Side-chain swaps in a minibinder against a bacterial DUF5615 domain-containing protein

Target, the DUF5615 domain-containing protein: MKLLFDHNLSPQLVKLLADLFPESTHVYLLGMDQSEDQEVWNYAQNNDFTIVTRDSDYNELLTLRGFPPKVIWIRRGNCSTTAIETMLRSHLADIQALNDDLTLGVLTLY

Starting binder, 70 residues: SARENLETLIANFEQSVRDFGDKLRAAIRAGGGRMTPETIAELQEIVRAHRDTVEIYFDVFEKSLRRLAQ

Folding the sequences together gives this model.
């Protein structure tokens, strides 16, 4: 399972979580930091990424187009990159369940 | 078009509700009709996940209608 971190998350998460998600990347590392949400969506779909984001940018794409890709939506406000790392680590089982679920396209983390 | 997007949202929302009902029934069936602690926990998780899905749809419906009202 591969994570694609959106521009509203730190690229440091790629290295910080490499033990759990070694094939994950960030939009900046792909040169997609200026890309439209639709282009990022299509890239994630074609390359089997799960999108990780802090805002509602992909909700419209998810509801109109369906998954894949799946989305992890981090809704906890005002938190550090380290807090986000801890949150993703502590929800590893939920992230794996999202990946295997045939009807669920989003995991919301608080 | 804005109308076609709204129709697509309605259809997709209806499907998400059908999927939710199907998941509940499948979980009950997998428990052999018994309401064991394991079955109840699974049902609670299905409900929680669907609640999050519905919240996302509400946000998108509201944004779509706001754009139409401009």
């Amino acid at each position: 399972m591969k994570l694609l971190f959106d521009h509203n998350l730190s690229p440091q998460l790629v290295k910080l979580l490499a033990d759990l998600f070694p094939e994950s990347t960030h939009v900046y590392l792909l040169g997609m930091d200026q890309s439209e949400d639709q282009e990022v969506w299509n890239y994630a779909q074609n390359n089997d990424f799960t999108i990780v984001t802090r805002d509602s940018d992909y909700n419209e794409l998810l509801t109109l187009r369906g998954f894949p890709p799946k989305v992890i939506w981090i809704r906890r406000g005002n938190c550090s990159t380290t807090a986000i790392e801890t949150m993703l680590r502590s929800h590893l089982a939920d992230i794996q369940a999202l990946n295997d679920d045939l009807t669920l396209g989003v995991l919301t983390l608080y | 078009s804005a109308r076609e997007n709204l129709e697509t949202l309605i259809a997709n929302f209806e499907q998400s509700v059908r999927d939710f009902g199907d998941k509940l029934r499948a979980a009950i069936r997998a428990g052999g009709g018994r309401m064991t602690p394991e079955t109840i926990a699974e049902l609670q998780e299905i409900v929680r996940a669907h609640r999050d899905t519905v919240e996302i749809y509400f946000d998108v419906f509201e944004k779509s209608l706001r754009r139409l009202a401009q």

The binder laid two helices across the site. Helix 1 reached from the target's helical residues Thr63 and Leu64 to its loop residues Asp101 and Thr103. Helix 2 covered target Asn59, Glu60 and Thr63, the strand residues Trp73, Val106 and Thr108, and the loop residues Ser56, Arg75, Leu104 and Tyr110. Every structure and binding outcome here was computed rather than measured. Each mutant was made from, and compared with, the best design up to that point, which I call the parent sequence.

Mutant 1. Glu55→Trp replaced a helix 2 residue that formed a salt bridge with target Arg75. The predicted verdict on this variant was beneficial, and it became the parent sequence. Trp55 lay against target Trp73 and Arg75. An indole ring can cover both an aromatic neighbour and the flat face of an arginine, which was probably worth more than an ion pair competing with water.

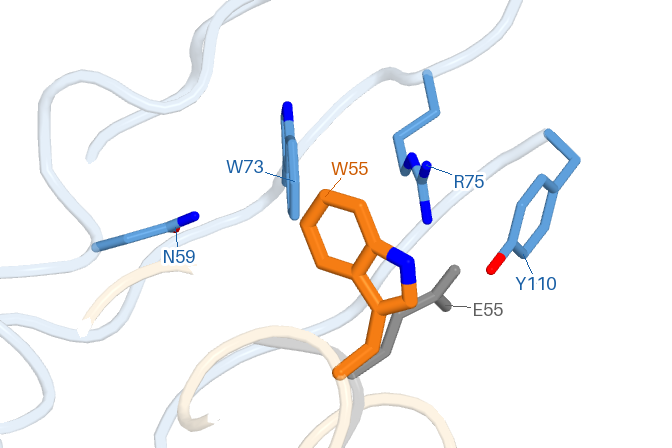
Glu55→Trp near target Trp73 and Arg75, with the old side chain in gray, the new one in orange and target residues in blue. Here and below, any dashes link polar atoms that lie close in one sampled model; the text counts only contacts that most of the models share.

Mutant 2. Lys23→Val, in helix 1, changed a lysine that paired with target Asp101 and hydrogen-bonded to Thr103. Predicted affinity held after the swap, and the parent sequence stayed. Val23 rested on Thr103, while binder His50 picked up target Leu104 and binder Trp55 let go of target Trp73. The new packing may have offset the lost polar bonds.

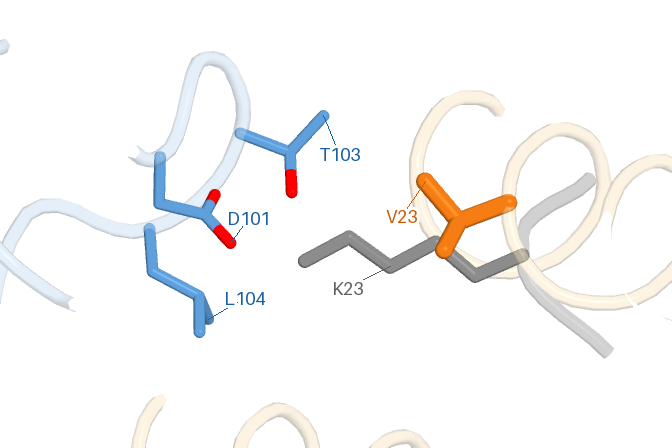
Lys23→Val with target Asp101, Thr103 and Leu104.

Mutant 3. Lys63→Ile altered a residue late in helix 2 that donated a hydrogen bond to target Ser56. With this swap, the binder was predicted to grip about as well as the parent sequence, so lysine was kept. Ile63 found no consistent partner on the target. The bond to Ser56 was apparently worth little, as is common for a flexible lysine that water can satisfy equally well.

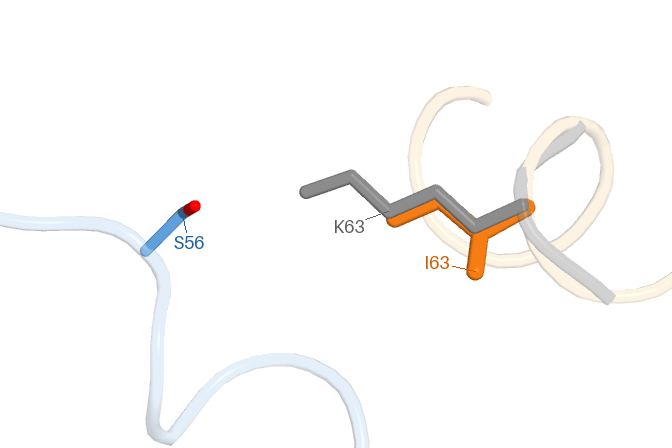
Lys63→Ile with target Ser56.

Mutant 4. Lys23→Ser put a small polar residue in place of the lysine bonded to target Asp101 and Thr103. When serine was introduced, the modelled complex was weaker, and the swap was dropped. The binder shifted on the target, bringing Ser23 against target Tyr110 and separating binder Asp19 from target Thr103. Since valine had been tolerated, the missing salt bridge alone was an unlikely cause. Serine may have been too small to keep this part of the helix seated on Thr103.

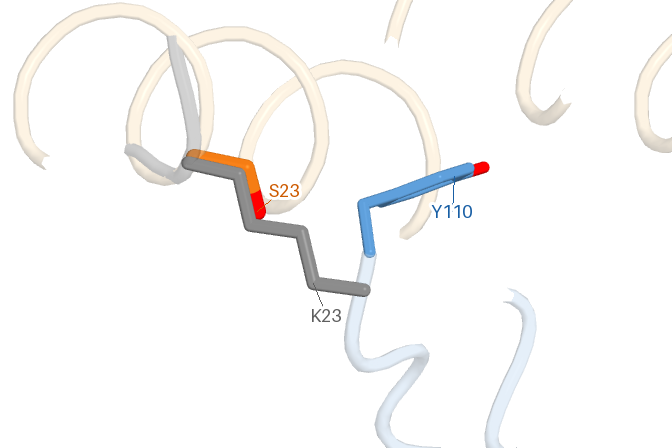
Lys23→Ser with target Tyr110, the old binder overlaid on the new pose.

Mutant 5. Asp19→Ser shortened a helix 1 residue that leaned on target Thr103. The substitution was neutral for computed affinity and was not carried forward. Ser19 still touched Thr103, which suggested that this contact did not depend on a negative charge.

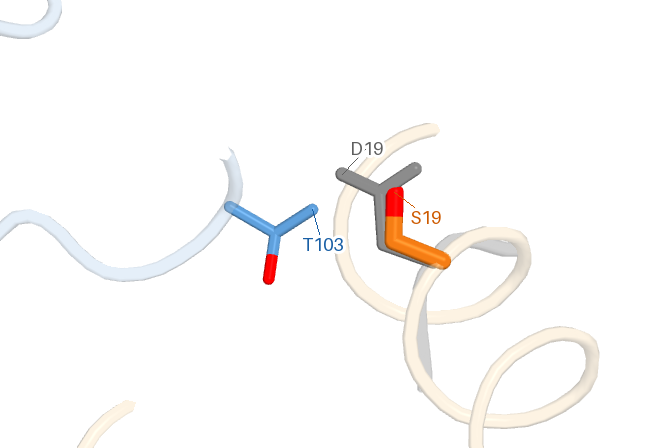
Asp19→Ser beside target Thr103.

Mutant 6. Asn5→Glu added a charge near the start of helix 1, where asparagine touched target Leu64. The resulting binder was predicted to be comparable to the parent sequence, which stayed in place. Glu5 met the same leucine. It probably did so with its carbon atoms, leaving the charged tip free to face water.

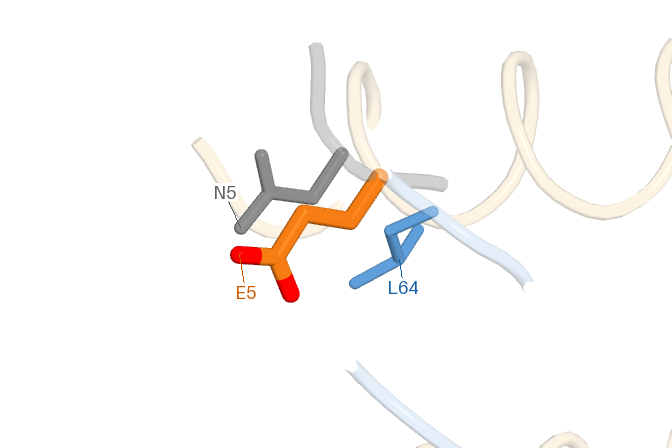
Asn5→Glu beside target Leu64.

Mutant 7. Asp52→Leu replaced a helix 2 residue that sat against target Thr108 and hydrogen-bonded to Tyr110. The computed verdict was inconsequential, and aspartate remained. Leu52 kept only the Thr108 contact. Binder Ile56 gained target Leu104, while binder Leu9, Asp19 and Ala49 lost touch with target Leu64, Thr103 and Leu104, respectively. The contacts did not make clear why those losses had no net cost.

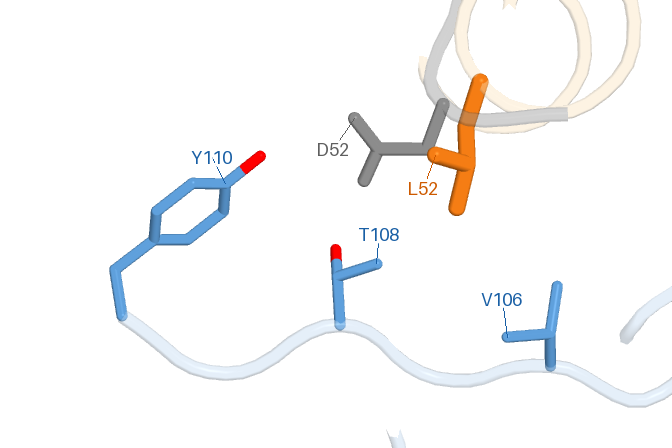
Asp52→Leu with target Val106, Thr108 and Tyr110.

Mutant 8. Tyr57→Leu exchanged a helix 2 ring resting on target Thr63 for a branched aliphatic group. As a result, predicted affinity fell sharply, and the swap was discarded. The binder could no longer be placed reliably on the target, so there were no new contacts to read. Leucine may have failed to fill the ring's space, either against Thr63 or within the binder itself.

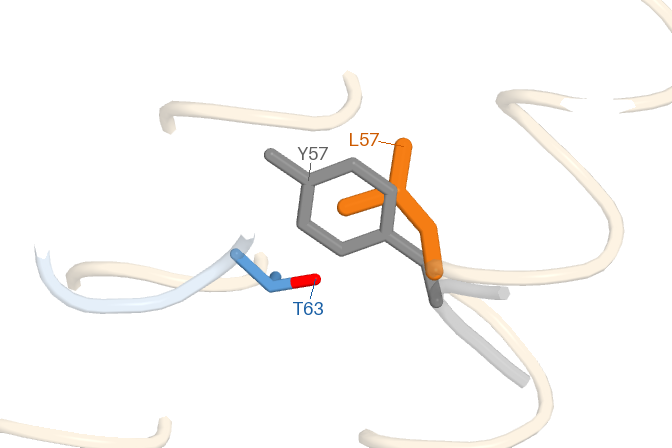
Tyr57→Leu with target Thr63.

Mutant 9. Ala49→Asn enlarged a helix 2 residue whose methyl group touched target Leu104. With asparagine, the binder gripped the target better in the model, and this mutant became the parent sequence, now carrying Trp55 and Asn49. Asn49 still lay against Leu104, and binder Asp52 added packing to its hydrogen bond with target Tyr110. A modestly larger side chain may have settled this stretch of helix more snugly.

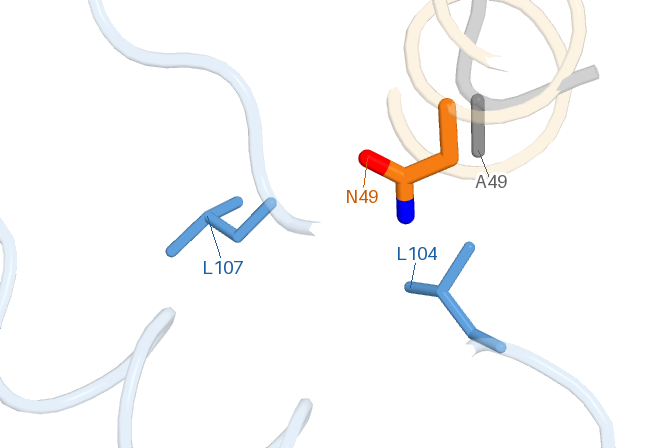
Ala49→Asn with target Leu104 and Leu107.

Mutant 10. Trp55→Glu restored the starting residue where the indole had covered target Trp73 and Arg75. When glutamate returned, the predicted complex was weaker, so tryptophan stayed. The salt bridge to Arg75 re-formed, but a hydrogen bond that the parent sequence made from binder Asp59 to target Asn59 disappeared. This agreed with mutant 1: a broad ring seemed to suit Arg75 better than an opposite charge did.

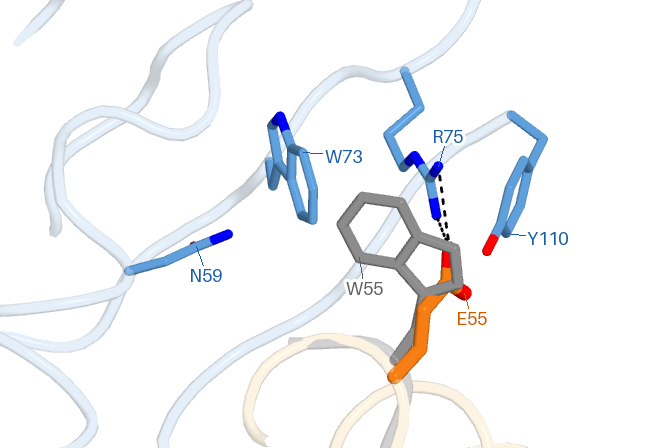
Trp55→Glu with target Asn59, Trp73 and Arg75.

Mutant 11. Tyr57→Phe took the hydroxyl off the ring that lay on target Thr63. The substitution made no real difference to predicted affinity, and tyrosine was retained. Phe57 sat on Thr63 too. Taken together with the leucine mutant, this pointed to the aromatic ring as the useful feature, with the hydroxyl dispensable and hydrophobicity alone insufficient.

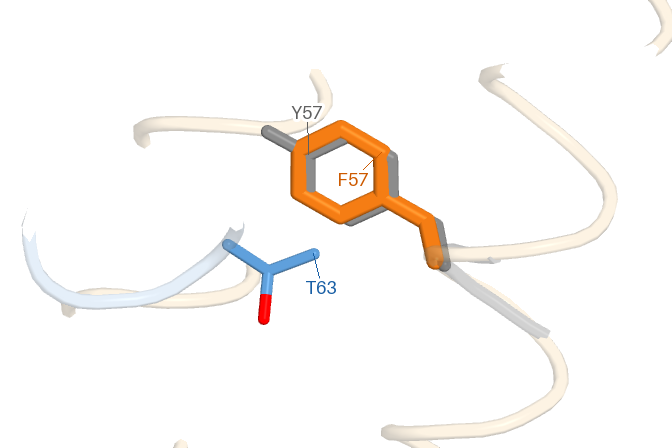
Tyr57→Phe beside target Thr63.

Mutant 12. Val60→Leu added a carbon to a helix 2 residue nestled against target Asn59 and Glu60. This binder was a far weaker predicted hit than the parent sequence and was set aside. No dependable binding arrangement emerged. Leucine is normally comfortable in a helix, so the likelier problem was its longer reach, in a spot that may have had room only for something compact.

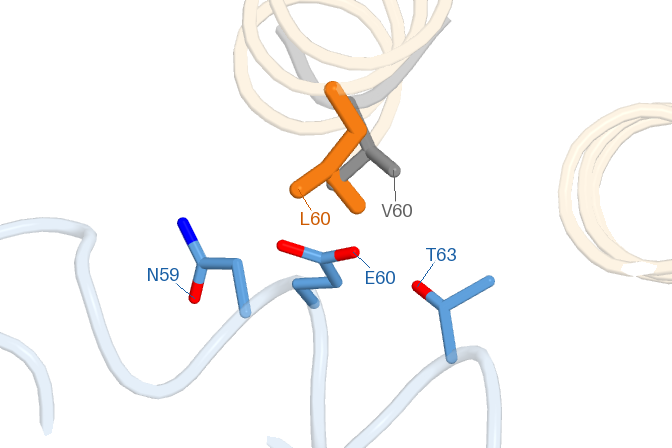
Val60→Leu with target Asn59, Glu60 and Thr63.

Mutant 13. Leu9→Tyr placed a phenol ring in helix 1, where leucine contacted target Thr63 and Leu64. The predicted verdict was strongly detrimental, and leucine stayed. Tyr9 kept both neighbours and also touched and hydrogen-bonded to target Glu60, while binder Trp55 lost target Trp73. That loss had been tolerated in mutant 2, so the contacts did not explain the drop well. The larger ring may have strained the fit against the target helix.

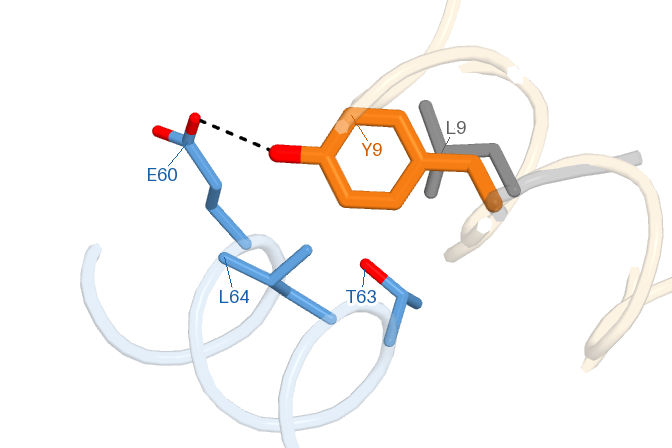
Leu9→Tyr with target Glu60, Thr63 and Leu64.

Mutant 14. Ile56→Trp changed the helix 2 residue that fitted among target Asn59, Trp73 and Val106. Computed affinity decreased steeply as a result, and the parent sequence was unchanged. The prediction gave no trustworthy placement for this mutant. Isoleucine occupied the middle of the site, and an indole there probably needed more room than the target could offer.

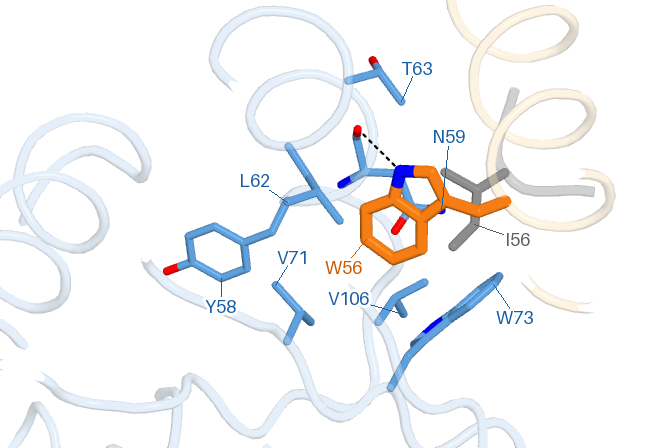
Ile56→Trp among target residues including Asn59, Trp73 and Val106.

Mutant 15. Asn49→Phe put an aromatic ring where asparagine met target Leu104. With this swap, the binder was expected to grip far worse, so Asn49 was kept. Phe49 reached target Asp94, Leu104 and Leu107, and binder Arg48 formed a salt bridge with Asp94, but binder Asp59 lost its bond to target Asn59. Given that alanine and asparagine both fitted, the ring may have pushed helix 2 out of its best seating, even as it added local contacts.

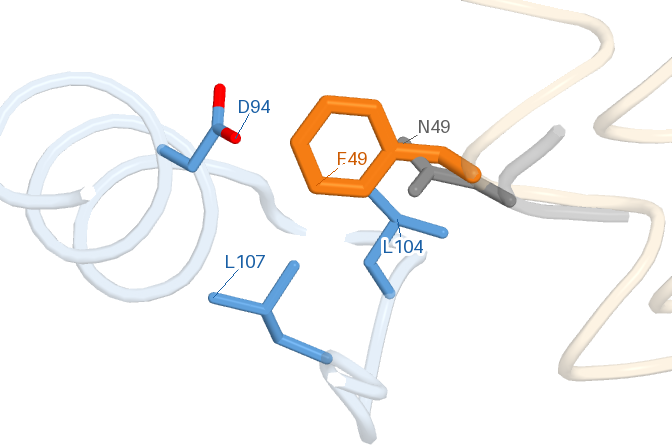
Asn49→Phe with target Asp94, Leu104 and Leu107.

Mutant 16. Arg51→Pro changed a helix 2 residue that had no persistent contact with the target. When proline was introduced, the modelled complex was much weaker, and the mutant was rejected. Its position on the target was too uncertain to interpret. Proline lacks the backbone NH needed for helical hydrogen bonding, so it probably distorted the helix that carried most of the interface.

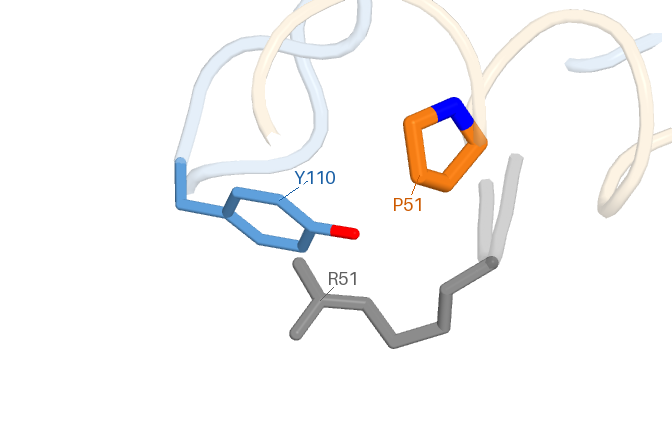
Arg51→Pro with target Tyr110.

Mutant 17. Lys63→Met exchanged the lysine bonded to target Ser56 for an uncharged, similarly flexible chain. The substitution was predicted to be neutral for affinity and was not adopted. Met63 lay against target Glu60 instead, and the bond from binder Asp59 to target Asn59 was lost. As with isoleucine, the position seemed permissive. The result also suggested that losing the Asp59 bond need not be costly.

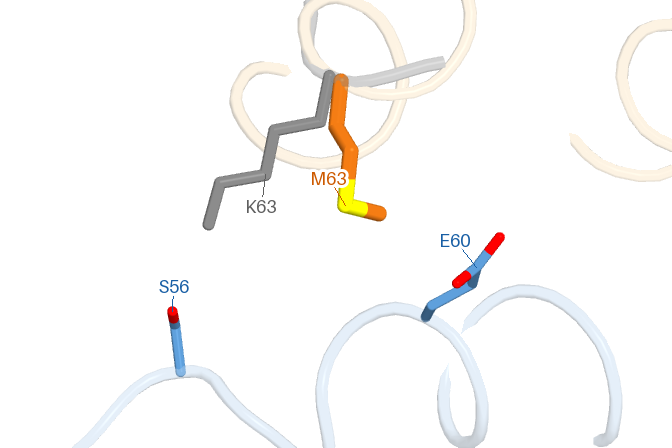
Lys63→Met with target Ser56 and Glu60.

Mutant 18. Glu45→Arg reversed the charge of a helix 2 residue that sat close to target Asp94. The binder with arginine was a stronger predicted hit and took over as the parent sequence, keeping Asn49 and Trp55. Arg45 only grazed Asp94. The gain therefore probably came from removing repulsion between two carboxylates, perhaps helped by loose attraction, since charges act on each other without direct contact.

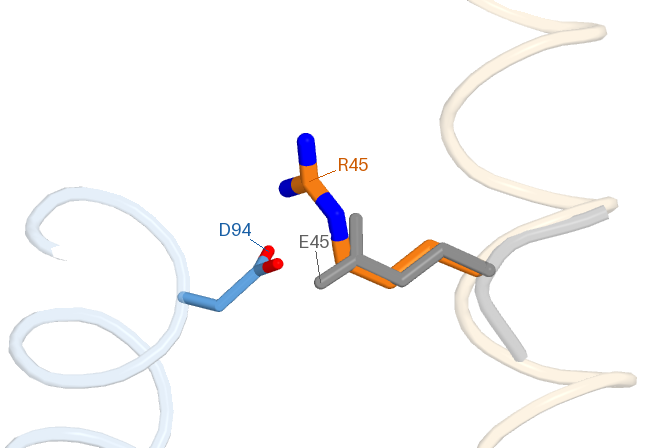
Glu45→Arg near target Asp94.

Mutant 19. Asp52→Phe replaced the aspartate that touched target Thr108 and Tyr110 and hydrogen-bonded to the latter. The computed verdict was detrimental, and aspartate stayed. Phe52 touched both residues without the hydrogen bond, and binder Asp59 lost its bond to target Asn59. Leucine had given up the Tyr110 bond without penalty in an earlier parent sequence, so the ring's bulk or shape was the more plausible cause.

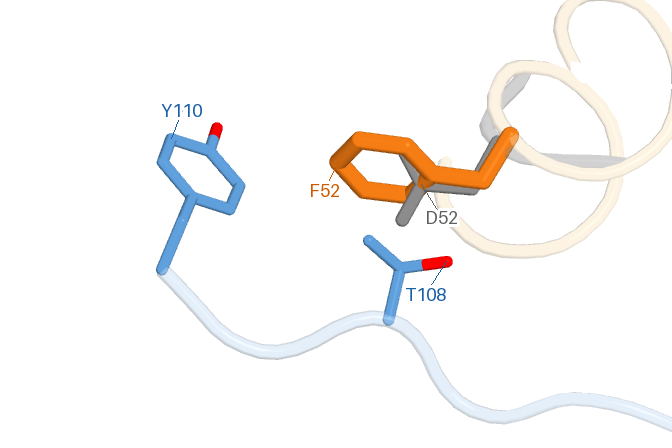
Asp52→Phe with target Thr108 and Tyr110.

The best design overall was mutant 18, which combined Glu45→Arg, Ala49→Asn and Glu55→Trp. It was predicted to bind far better than the starting binder, and its interface was modelled with confidence.

Final binder: SARENLETLIANFEQSVRDFGDKLRAAIRAGGGRMTPETIAELQRIVRNHRDTVWIYFDVFEKSLRRLAQ

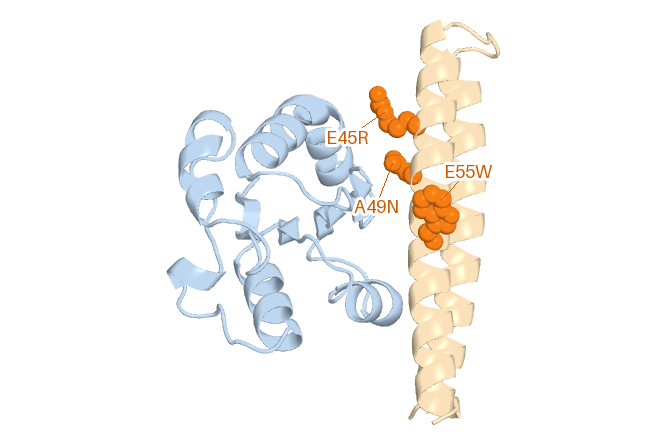
The whole final complex, with the target in pale blue, the binder in pale orange and the side chains that differ from the start as orange spheres.

Against this target, the predictions favored an unbroken helix 2 with a closely fitted centre: binder Ile56 against target Asn59, Trp73 and Val106, a compact Val60 against target Asn59 and Glu60, and an aromatic ring, tyrosine or phenylalanine, at binder position 57 over target Thr63. On helix 1, they favored leucine at position 9 against target Thr63 and Leu64. Around that centre, the preferred binder residues were tryptophan at 55 on target Arg75, a modestly sized asparagine at 49 on target Leu104, and arginine at 45 near target Asp94. Trp55 no longer touched target Trp73 in the final model, so Arg75 looked like its steadier partner.

Binder positions 5, 19 and 63 accepted the swaps tried, position 23 took lysine or valine, and position 52 took aspartate or leucine. The predictions argued against extra bulk at 9, 56 and 60, phenylalanine at 49 or 52, leucine at 57, serine at 23, a negative charge facing target Asp94, and proline within helix 2. In general, they favored a side chain that fitted the available space over one that simply touched more of the target.